Nanobody design against a Corynebacterium sugar phosphate isomerase/epimerase

The target is a sugar phosphate isomerase/epimerase from Corynebacterium, or possibly one domain of it.

Target sequence: MNIILSGTFTTRQDFFTLLGRAVWGVERSAPTNLDGMVDLIRESGLSSITVTGSWQVDTLDSERIEEVCDDLDVALKLNF

Starting nanobody: EVQLVESGGGLVQAGGSLRLSCVASGITYPLKNMAWYRQPPGNERDWVATISSDDPFYADSVKGRFTVSRDNAKNTLYLQMNSLEPEDTATYYCWDFLRRIWGQGTLVTVSS

A model of the two together, with the target as the first chain:
């Protein structure tokens, strides 16, 4: 499963919200933490996430998101 | 503190080759989402190449001449530049999309 998220991402929750909508739809609550992101990836068989637009998530949260993706073999592509 | 340091610039004749390096320090993760930009004298920074995970992308002006690559064991991003032209003269910068940091730049001068 490969998804594209587009927007201005200023917090990690901005990323989790769009990720949840893309994978779980609008009827299920999006992840609110990294453990929820892990659950989402494991349930979906997600292979890649491409982010377009603007990535402004702070450095610490950005590194933790990348670490989760790397650990679960998901290609996180921050392509702007 | 994470820092990016470019090297490998210099003076080269048109048609020549250079390989630029961008070494990251203070990081514990691979350089997955990186780019090269260049700033010609008196101009704005222009995009040159991006590597997103393992997928490279290039500006039209450098396709077929430049190759971006990464060595995760050395935390190093490379730009191999072949068939250099005088319009390639610029200060070359690496950019980390994840951390939103620039390197200090390395000057490339291509003489005709």
């Amino acid at each position: 499963m490969n998804i594209i998220l587009s927007g201005t991402f200023t917090t990690r929750q901005d990323f989790f919200t769009l990720l949840g909508r893309a994978v779980w739809g609008v009827e299920r609550s999006a992840p609110t933490n990294l453990d929820g992101m892990v659950d989402l990836i494991r349930e979906s068989g997600l292979s890649s996430i491409t982010v377009t637009g603007s990535w402004q998530v702070d450095t610490l949260d950005s590194e933790r998101i990348e670490e989760v993706c790397d650990d679960l073999d998901v290609a996180l592509k921050l392509n702007f | 503190e994470v820092q990016l340091v470019e090297s490998g610039g210099g003076l080269v004749q048109a048609g020549g080759s250079l390989r630029l390096s961008c070494v990251a320090s203070g990081i514990t993760y691979p350089l997955k989402n990186m780019a090269w930009y260049r700033q010609p004298p008196g101009n704005e920074r222009d995009w040159v190449a991006t590597i997103s995970s393992d997928d490279p992308f290039y500006a039209d002006s450098v396709k077929g001449r430049f190759t971006v690559s990464r060595d995760n064991a050395k935390n190093t991003l490379y730009l191999q530049m072949n068939s250099l032209e005088p319009e390639d003269t610029a200060t070359y910068y690496c950019w980390d999309f994840l951390r939103r940091i620039w390197g200090q730049g390395t000057l490339v001068t291509v003489s005709s």

The site spans an acidic helical face (Thr59, Ser62, Glu63, Glu66, Glu67, Asp70), a strand from Ala75 to Leu78, and loop residues including Trp55, Asn79 and Phe80. Numbering is sequential along each chain, without an antibody scheme. All structures and outcomes here come from computational prediction, and none is measured. Each variant is built on and compared with the current lead, initially the starting nanobody.

The first variant changes binder Ser52 to Gln, Asp55 to Gln and Leu98 to Glu. In CDR2, Ser52 grazes target Lys77 and Leu78, and Asp55 forms a salt bridge with Lys77; in CDR3, Leu98 rests against target Ser62, Glu66 and Leu78. Predicted affinity falls, and no reliable pose emerges. Removing a salt bridge and placing a carboxylate beside an acidic helix could both contribute.

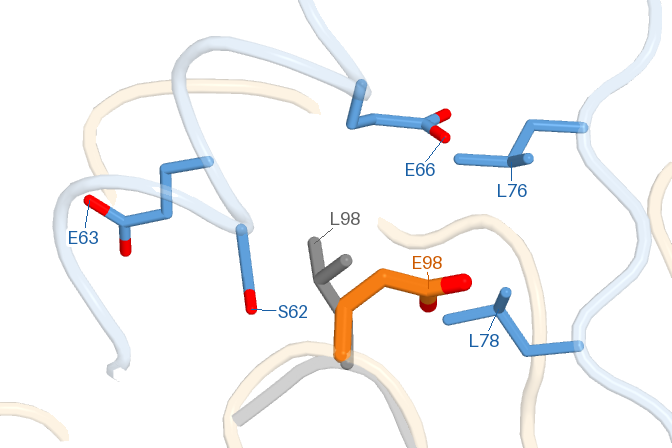
Leu98 to Glu overlaid on the earlier pose, with the old side chain gray, the new one orange, and target residues including Ser62, Glu66 and Leu78 blue. Only one of the repeated predictions is pictured each time, with dashes for its possible hydrogen bonds; the text goes by what most predictions agree on, which may be fewer bonds.

The next variant takes binder Asn33 to Gly and Phe97 to Thr. Asn33, in CDR1, hydrogen bonds to the backbone of target Leu76 and Leu78, while Phe97 lies against target Phe80. Computed affinity is lower. The pose is uncertain, perhaps because both smaller residues give up contact.

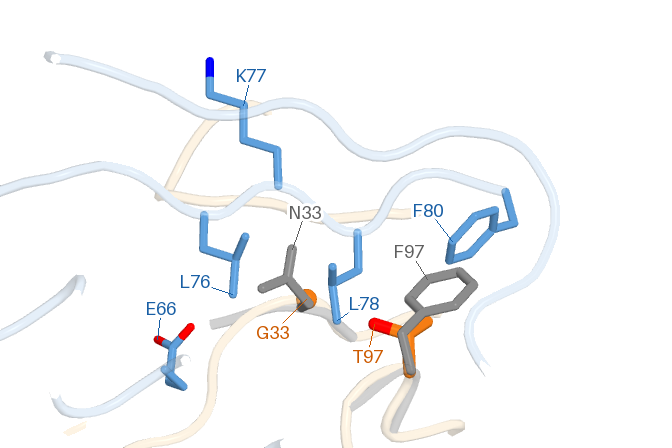
Asn33 to Gly and Phe97 to Thr overlaid on the earlier pose, near target Leu76, Leu78 and Phe80.

Binder Asn33 to Met alters only that link to the target strand. This binder is predicted to grip the target less well, and it finds no dependable placement. Methionine lacks asparagine's amide, which can both donate and accept hydrogen bonds, so the backbone pairing probably matters.

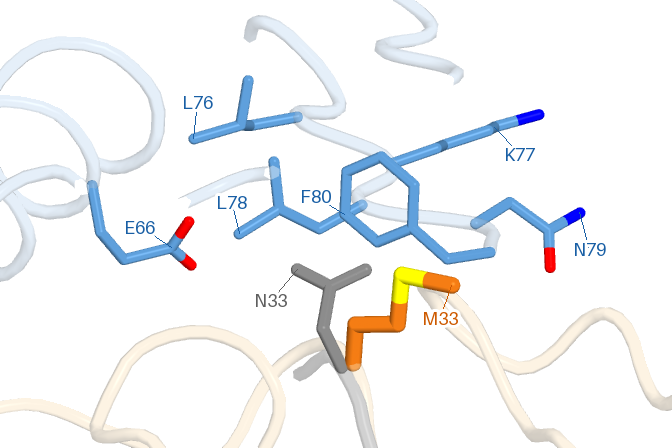
Asn33 to Met overlaid on the earlier pose, beside target Leu76, Lys77 and Leu78.

Another variant combines binder Asn33 to Ser, Phe57 to Tyr and Leu98 to Ile. Asn33 holds the strand, Leu98 bridges helix and strand, and Phe57 has no lasting contact. This form is modelled to perform worse than the current lead, with an unsettled pose. Serine may be too short to replace the amide, though the substitutions cannot be separated.

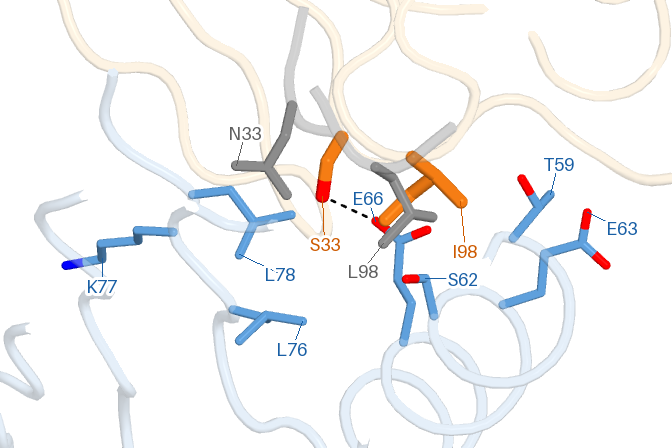
Asn33 to Ser and Leu98 to Ile, with target Ser62, Glu66, Leu76 and Leu78.

Binder Ser52 to Ala removes a hydroxyl that sits at the margin of target Lys77 and Leu78. Taken alone, it is predicted to bind more tightly, and it becomes the current lead. Ala52 settles against Lys77, where a methyl group probably suits the hydrocarbon stem of the lysine.

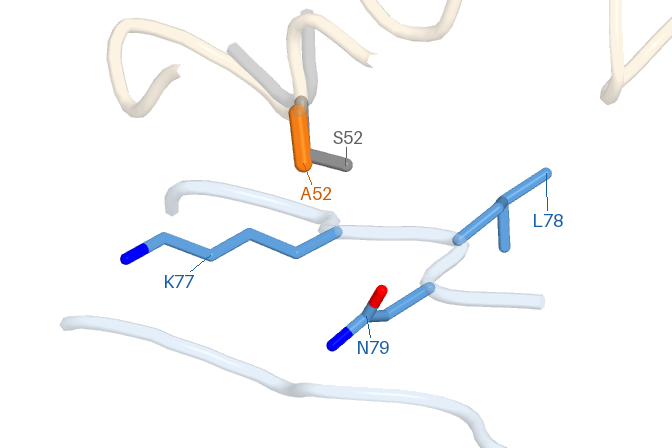
Ser52 to Ala beside target Lys77, Leu78 and Asn79.

Next come binder Asn33 to Tyr, Ser53 to Ile and Leu98 to Asn. Asn33 bonds to the strand, Ser53 touches target Lys77, and Leu98 meets the helix and Leu78. If these are made, the binder is expected to bind far worse. No credible pose results, plausibly because both the amide at 33 and the nonpolar packing at 98 are gone.

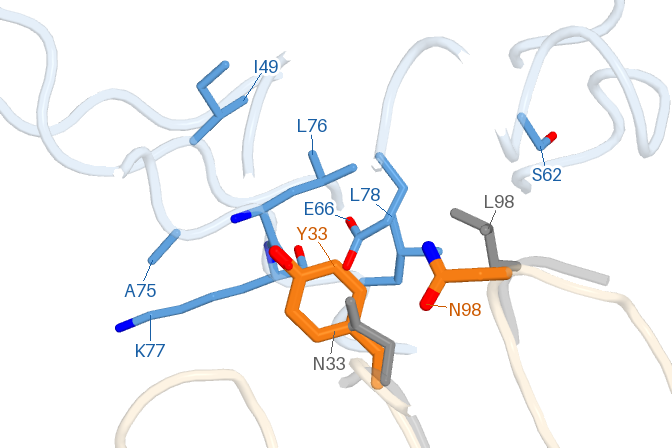
Asn33 to Tyr and Leu98 to Asn overlaid on the earlier pose, near target Ser62, Glu66, Leu76 and Leu78.

Binder Arg99 to Val replaces the CDR3 residue that pairs with target Glu63. Predicted affinity falls, and the pose becomes unreliable. The acidic helix seems to favor a long, positive side chain here.

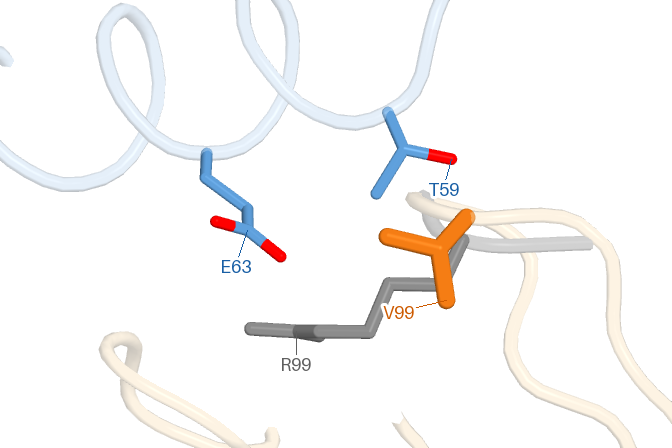
Arg99 to Val near target Thr59 and Glu63.

The following variant changes binder Tyr29 to Arg, Leu98 to Arg and Arg100 to Asn. Tyr29, in CDR1, and Leu98 both lie on the target helix, while Arg100 bonds to the backbone of target Trp55 and Val57. Computed affinity is lower, without a trustworthy pose. Extra positive charge is apparently not enough, and arginine may fit poorly in the leucine's place.

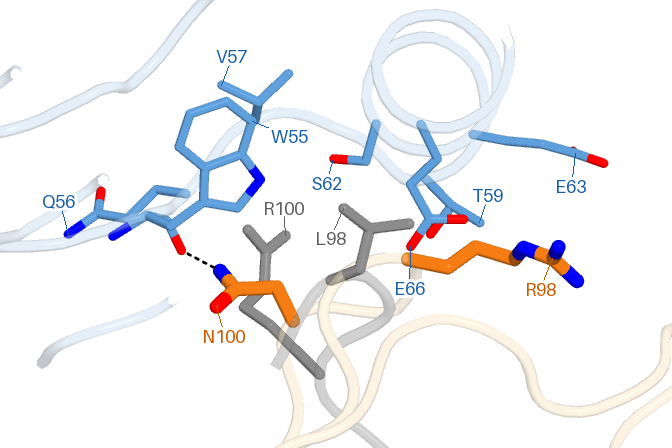
Leu98 to Arg and Arg100 to Asn, with target Trp55, Val57, Ser62 and Glu66.

Binder Ser53 to Tyr is paired with Phe57 to Lys, both in CDR2. Ser53 touches only target Lys77, and Phe57 makes no steady contact. This binder is predicted to grip the target far better and becomes the current lead. Tyr53 spreads over target Ala75, Leu76 and Lys77 and hydrogen bonds to the Leu76 backbone. Lys57 lies against target Phe80 and bonds to its backbone, while binder Arg99 gains a salt bridge to Glu66. Wider coverage of the strand and chain end probably explains the gain, though neither substitution is isolated.

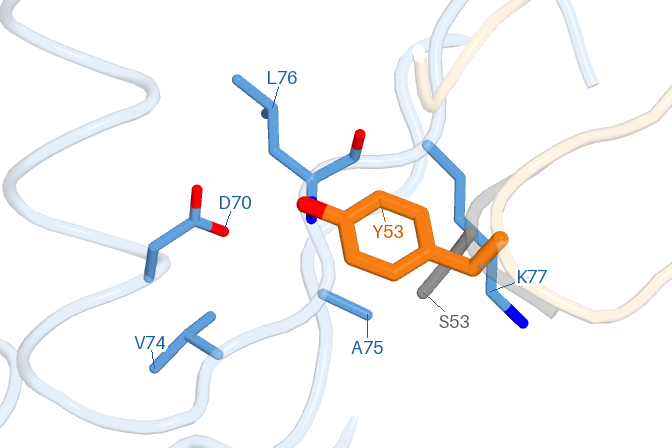
Ser53 to Tyr beside target Ala75, Leu76 and Lys77.

Binder Lys32 to Leu and Ala52 to Leu come next. Lys32 forms a salt bridge with target Asp70, and Ala52 now touches Lys77 and Phe80. This form is modelled to perform worse than the current lead. Leu32 touches target Glu66, and Leu52 meets Lys77, Leu78 and Asn79. Despite new helix contacts from binder Thr28 and Tyr29, the bridges to Asp70 and Glu66 disappear, as does Lys57's packing on Phe80. Lost charge and added bulk may both cost.

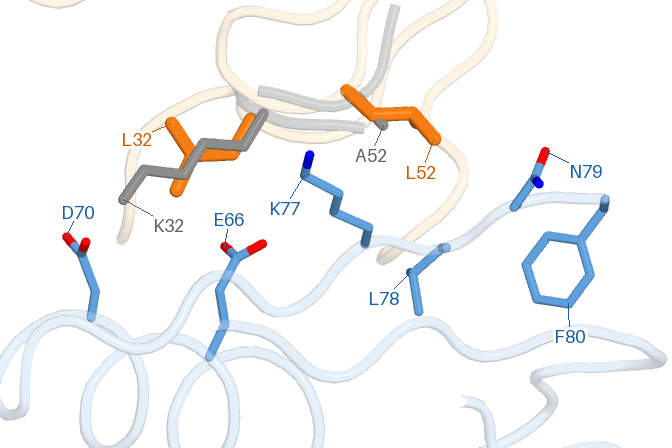
Lys32 to Leu and Ala52 to Leu, with target Glu66, Asp70, Lys77 and Phe80.

Another variant makes binder Tyr29 to His and Pro56 to Ile. Tyr29 hydrogen bonds to target Glu67, and Pro56 has no persistent contact. The pair is predicted to bind more tightly and is carried forward. His29 bonds to target Glu66 instead, and Ile56 just brushes Phe80. These modest changes do not clearly explain the gain.

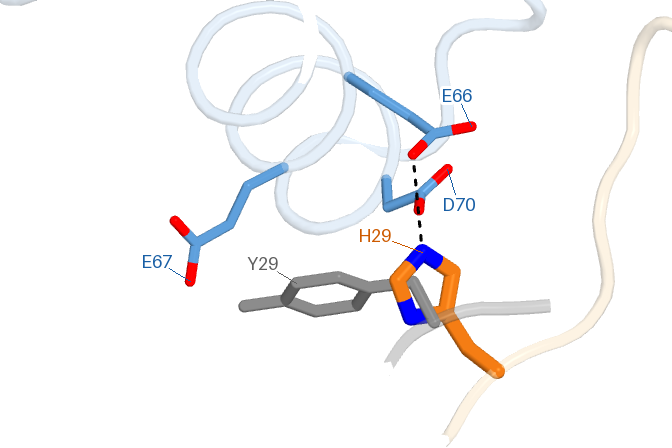
Tyr29 to His near target Glu66, Glu67 and Asp70.

Binder Ala52 to Gln enlarges the residue tucked against target Lys77 and Phe80. If it is made, the binder is expected to bind far worse. Gln52 gains a hydrogen bond to the target Leu78 backbone, but binder Asn33 loses its packing on Lys77, and Asp55 and Lys57 lose theirs on Phe80. As with leucine, a larger side chain seems to displace its neighbors.

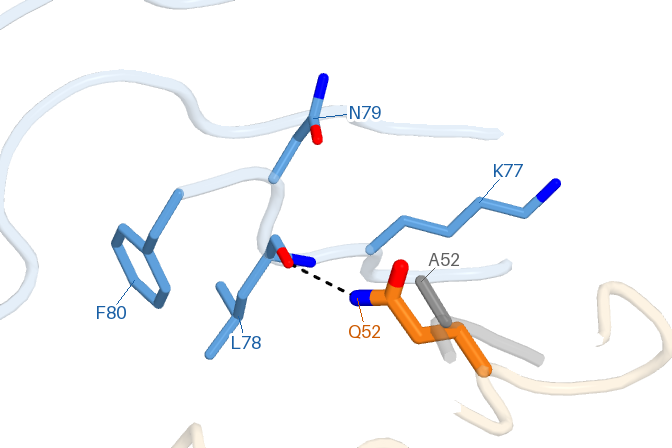
Ala52 to Gln among target Lys77, Leu78, Asn79 and Phe80.

Binder Ile56 to Asp alters a residue in glancing contact with target Phe80. Predicted affinity falls sharply, and no firm pose remains. So light a contact hardly explains this; a third consecutive aspartate might disturb the loop or repel the target's terminal carboxylate.

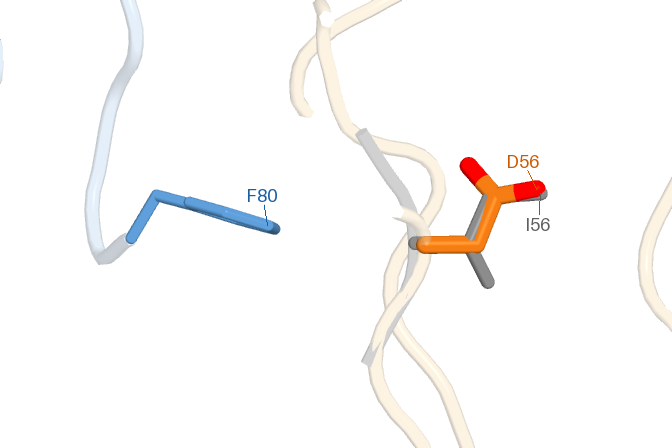
Ile56 to Asp overlaid on the earlier pose, near target Phe80.

Binder Leu98 to Tyr puts a ring where leucine meets target Ser62, Glu63, Glu66 and Leu78. Computed affinity is much lower. Tyr98 keeps only Glu66 and Leu78, and binder Arg99 stops packing against Glu63. The space between helix and strand appears to suit leucine's particular shape.

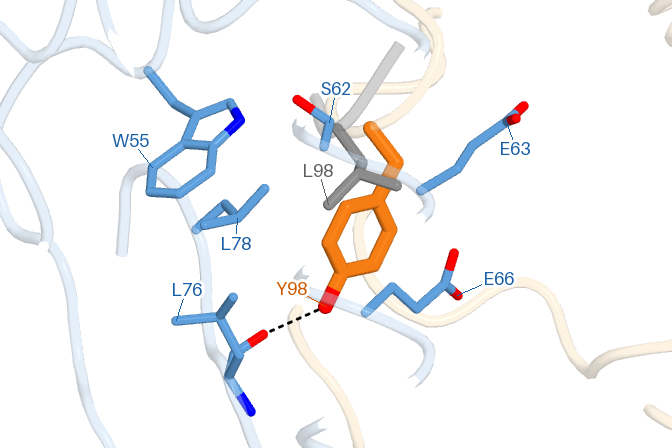
Leu98 to Tyr, with target Ser62, Glu63, Glu66 and Leu78.

Binder Asn33 to Leu and Arg99 to Trp replace the strand's hydrogen bonding partner and the salt bridge partner of target Glu63 and Glu66. This binder is predicted to grip far worse and has no convincing pose. Neither hydrophobic replacement is likely to reproduce those polar interactions.

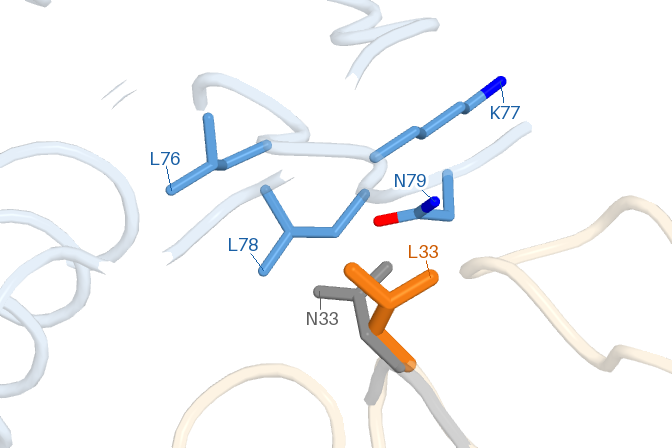
Asn33 to Leu overlaid on the earlier pose, beside target Leu76, Lys77 and Leu78.

The next variant has binder Leu31 to Ile, Asp54 to Glu and Phe97 to Ile. Of these, only Phe97 touches the target steadily, now at Leu78 and Asn79. This form is modelled to perform on a par with the current lead, which stays in place. Ile97 keeps the same contacts and the others remain unengaged, suggesting that position 97 needs no aromatic ring.

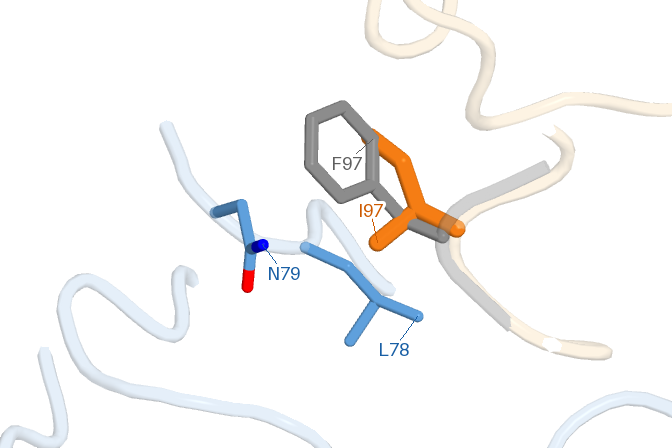
Phe97 to Ile against target Leu78 and Asn79.

Binder Lys32 to Pro comes with Ile56 to Tyr and Lys57 to His. Lys32 pairs with target Asp70, Ile56 skims Phe80, and Lys57 bonds to the Phe80 backbone. The variant is predicted to bind less tightly. Pro32 only grazes target Glu66, and Tyr56 and His57 make no steady contact. Binder Phe97 reaches Phe80, but Thr50, Ala52 and Asp55 leave it. Losing both lysine interactions is a plausible cause.

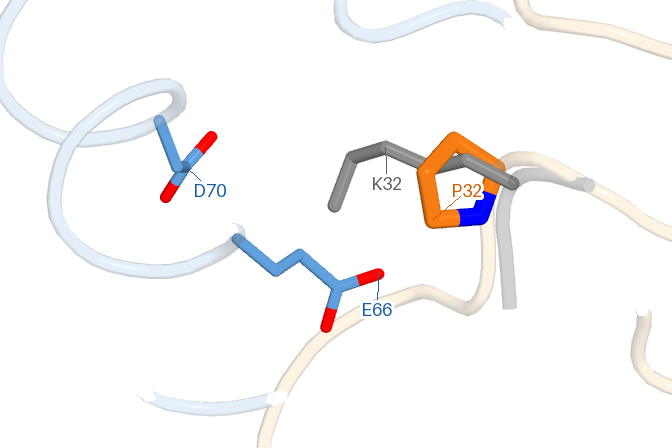
Lys32 to Pro near target Glu66 and Asp70.

Another variant combines binder His29 to Arg, Phe97 to Ile and Arg100 to Asn. His29 bonds to target Glu66, Phe97 touches Leu78 and Asn79, and Arg100 now rests on Gln56. If these are made, the binder is expected to bind better, and this becomes the current lead. Arg29 forms salt bridges with target Glu66 and Asp70, Ile97 keeps its packing, and Asn100 has no stable contact. Binder Lys32 also reaches Glu66, and the Arg99 backbone bonds to Thr59. Better charge pairing is the likely reason, although no substitution is isolated. Arg29 and Asn100 appeared earlier alongside Arg98, which casts suspicion on Arg98, albeit in a different background.

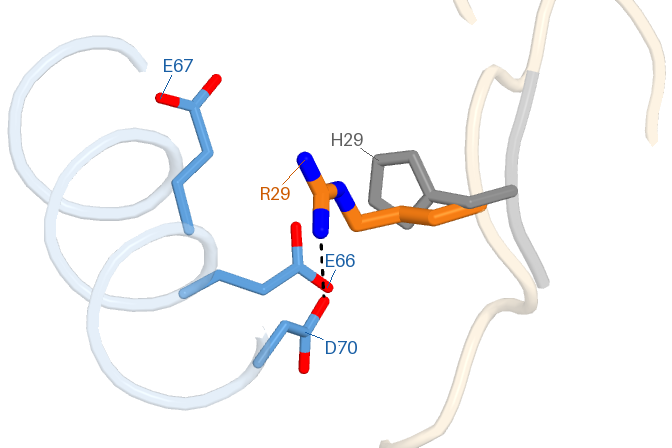
His29 to Arg beside target Glu66, Glu67 and Asp70.

Binder Asn33 to Arg, Tyr53 to His and Lys57 to Met alter residues that hydrogen bond to the target backbone at Leu76, Leu78 and Phe80. Predicted affinity falls steeply, with no reliable pose. Disturbing these anchors together probably loosens the hold on the strand.

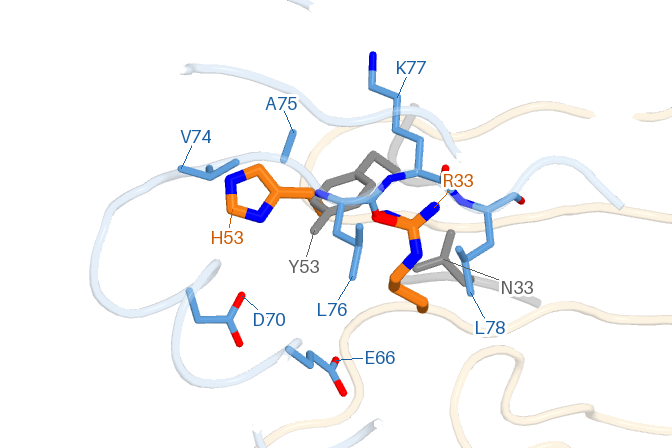
Asn33 to Arg and Tyr53 to His overlaid on the earlier pose, near target Ala75, Leu76, Lys77 and Leu78.

The best design carries Tyr29 to Arg, Ser52 to Ala, Ser53 to Tyr, Pro56 to Ile, Phe57 to Lys, Phe97 to Ile and Arg100 to Asn. It is predicted to bind far better than the start, with a confidently modelled interface.

Final sequence: EVQLVESGGGLVQAGGSLRLSCVASGITRPLKNMAWYRQPPGNERDWVATIAYDDIKYADSVKGRFTVSRDNAKNTLYLQMNSLEPEDTATYYCWDILRNIWGQGTLVTVSS

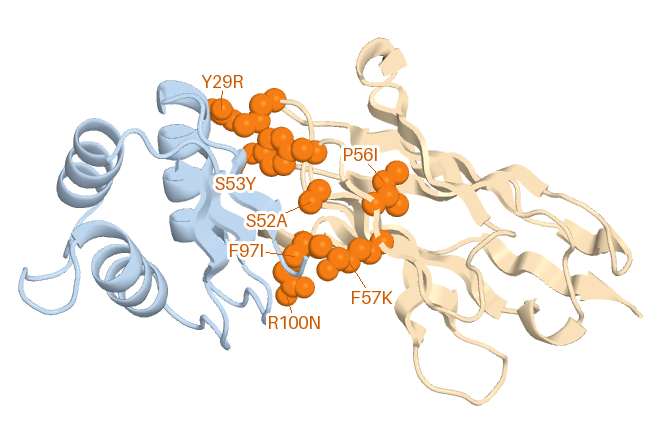
The final complex, with the target pale blue, the binder pale orange and side chains that differ from the start as orange spheres.

The predictions favor positive side chains at binder positions 29, 32 and 99, facing target Glu63, Glu66 and Asp70, with leucine at 98 between helix and strand. Along the strand and chain end they favor backbone hydrogen bonds from Asn33, Tyr53 and Lys57, a small alanine at 52, and Asp55 paired with target Lys77. Position 97 accepts phenylalanine or isoleucine, and Arg100 appears dispensable. They argue against replacing Asn33, enlarging position 52, putting aspartate at 56 or tyrosine at 98, and removing the charge at 99. The preferences at 29, 32, 53, 55 and 57 are less certain, since they rest on combined substitutions.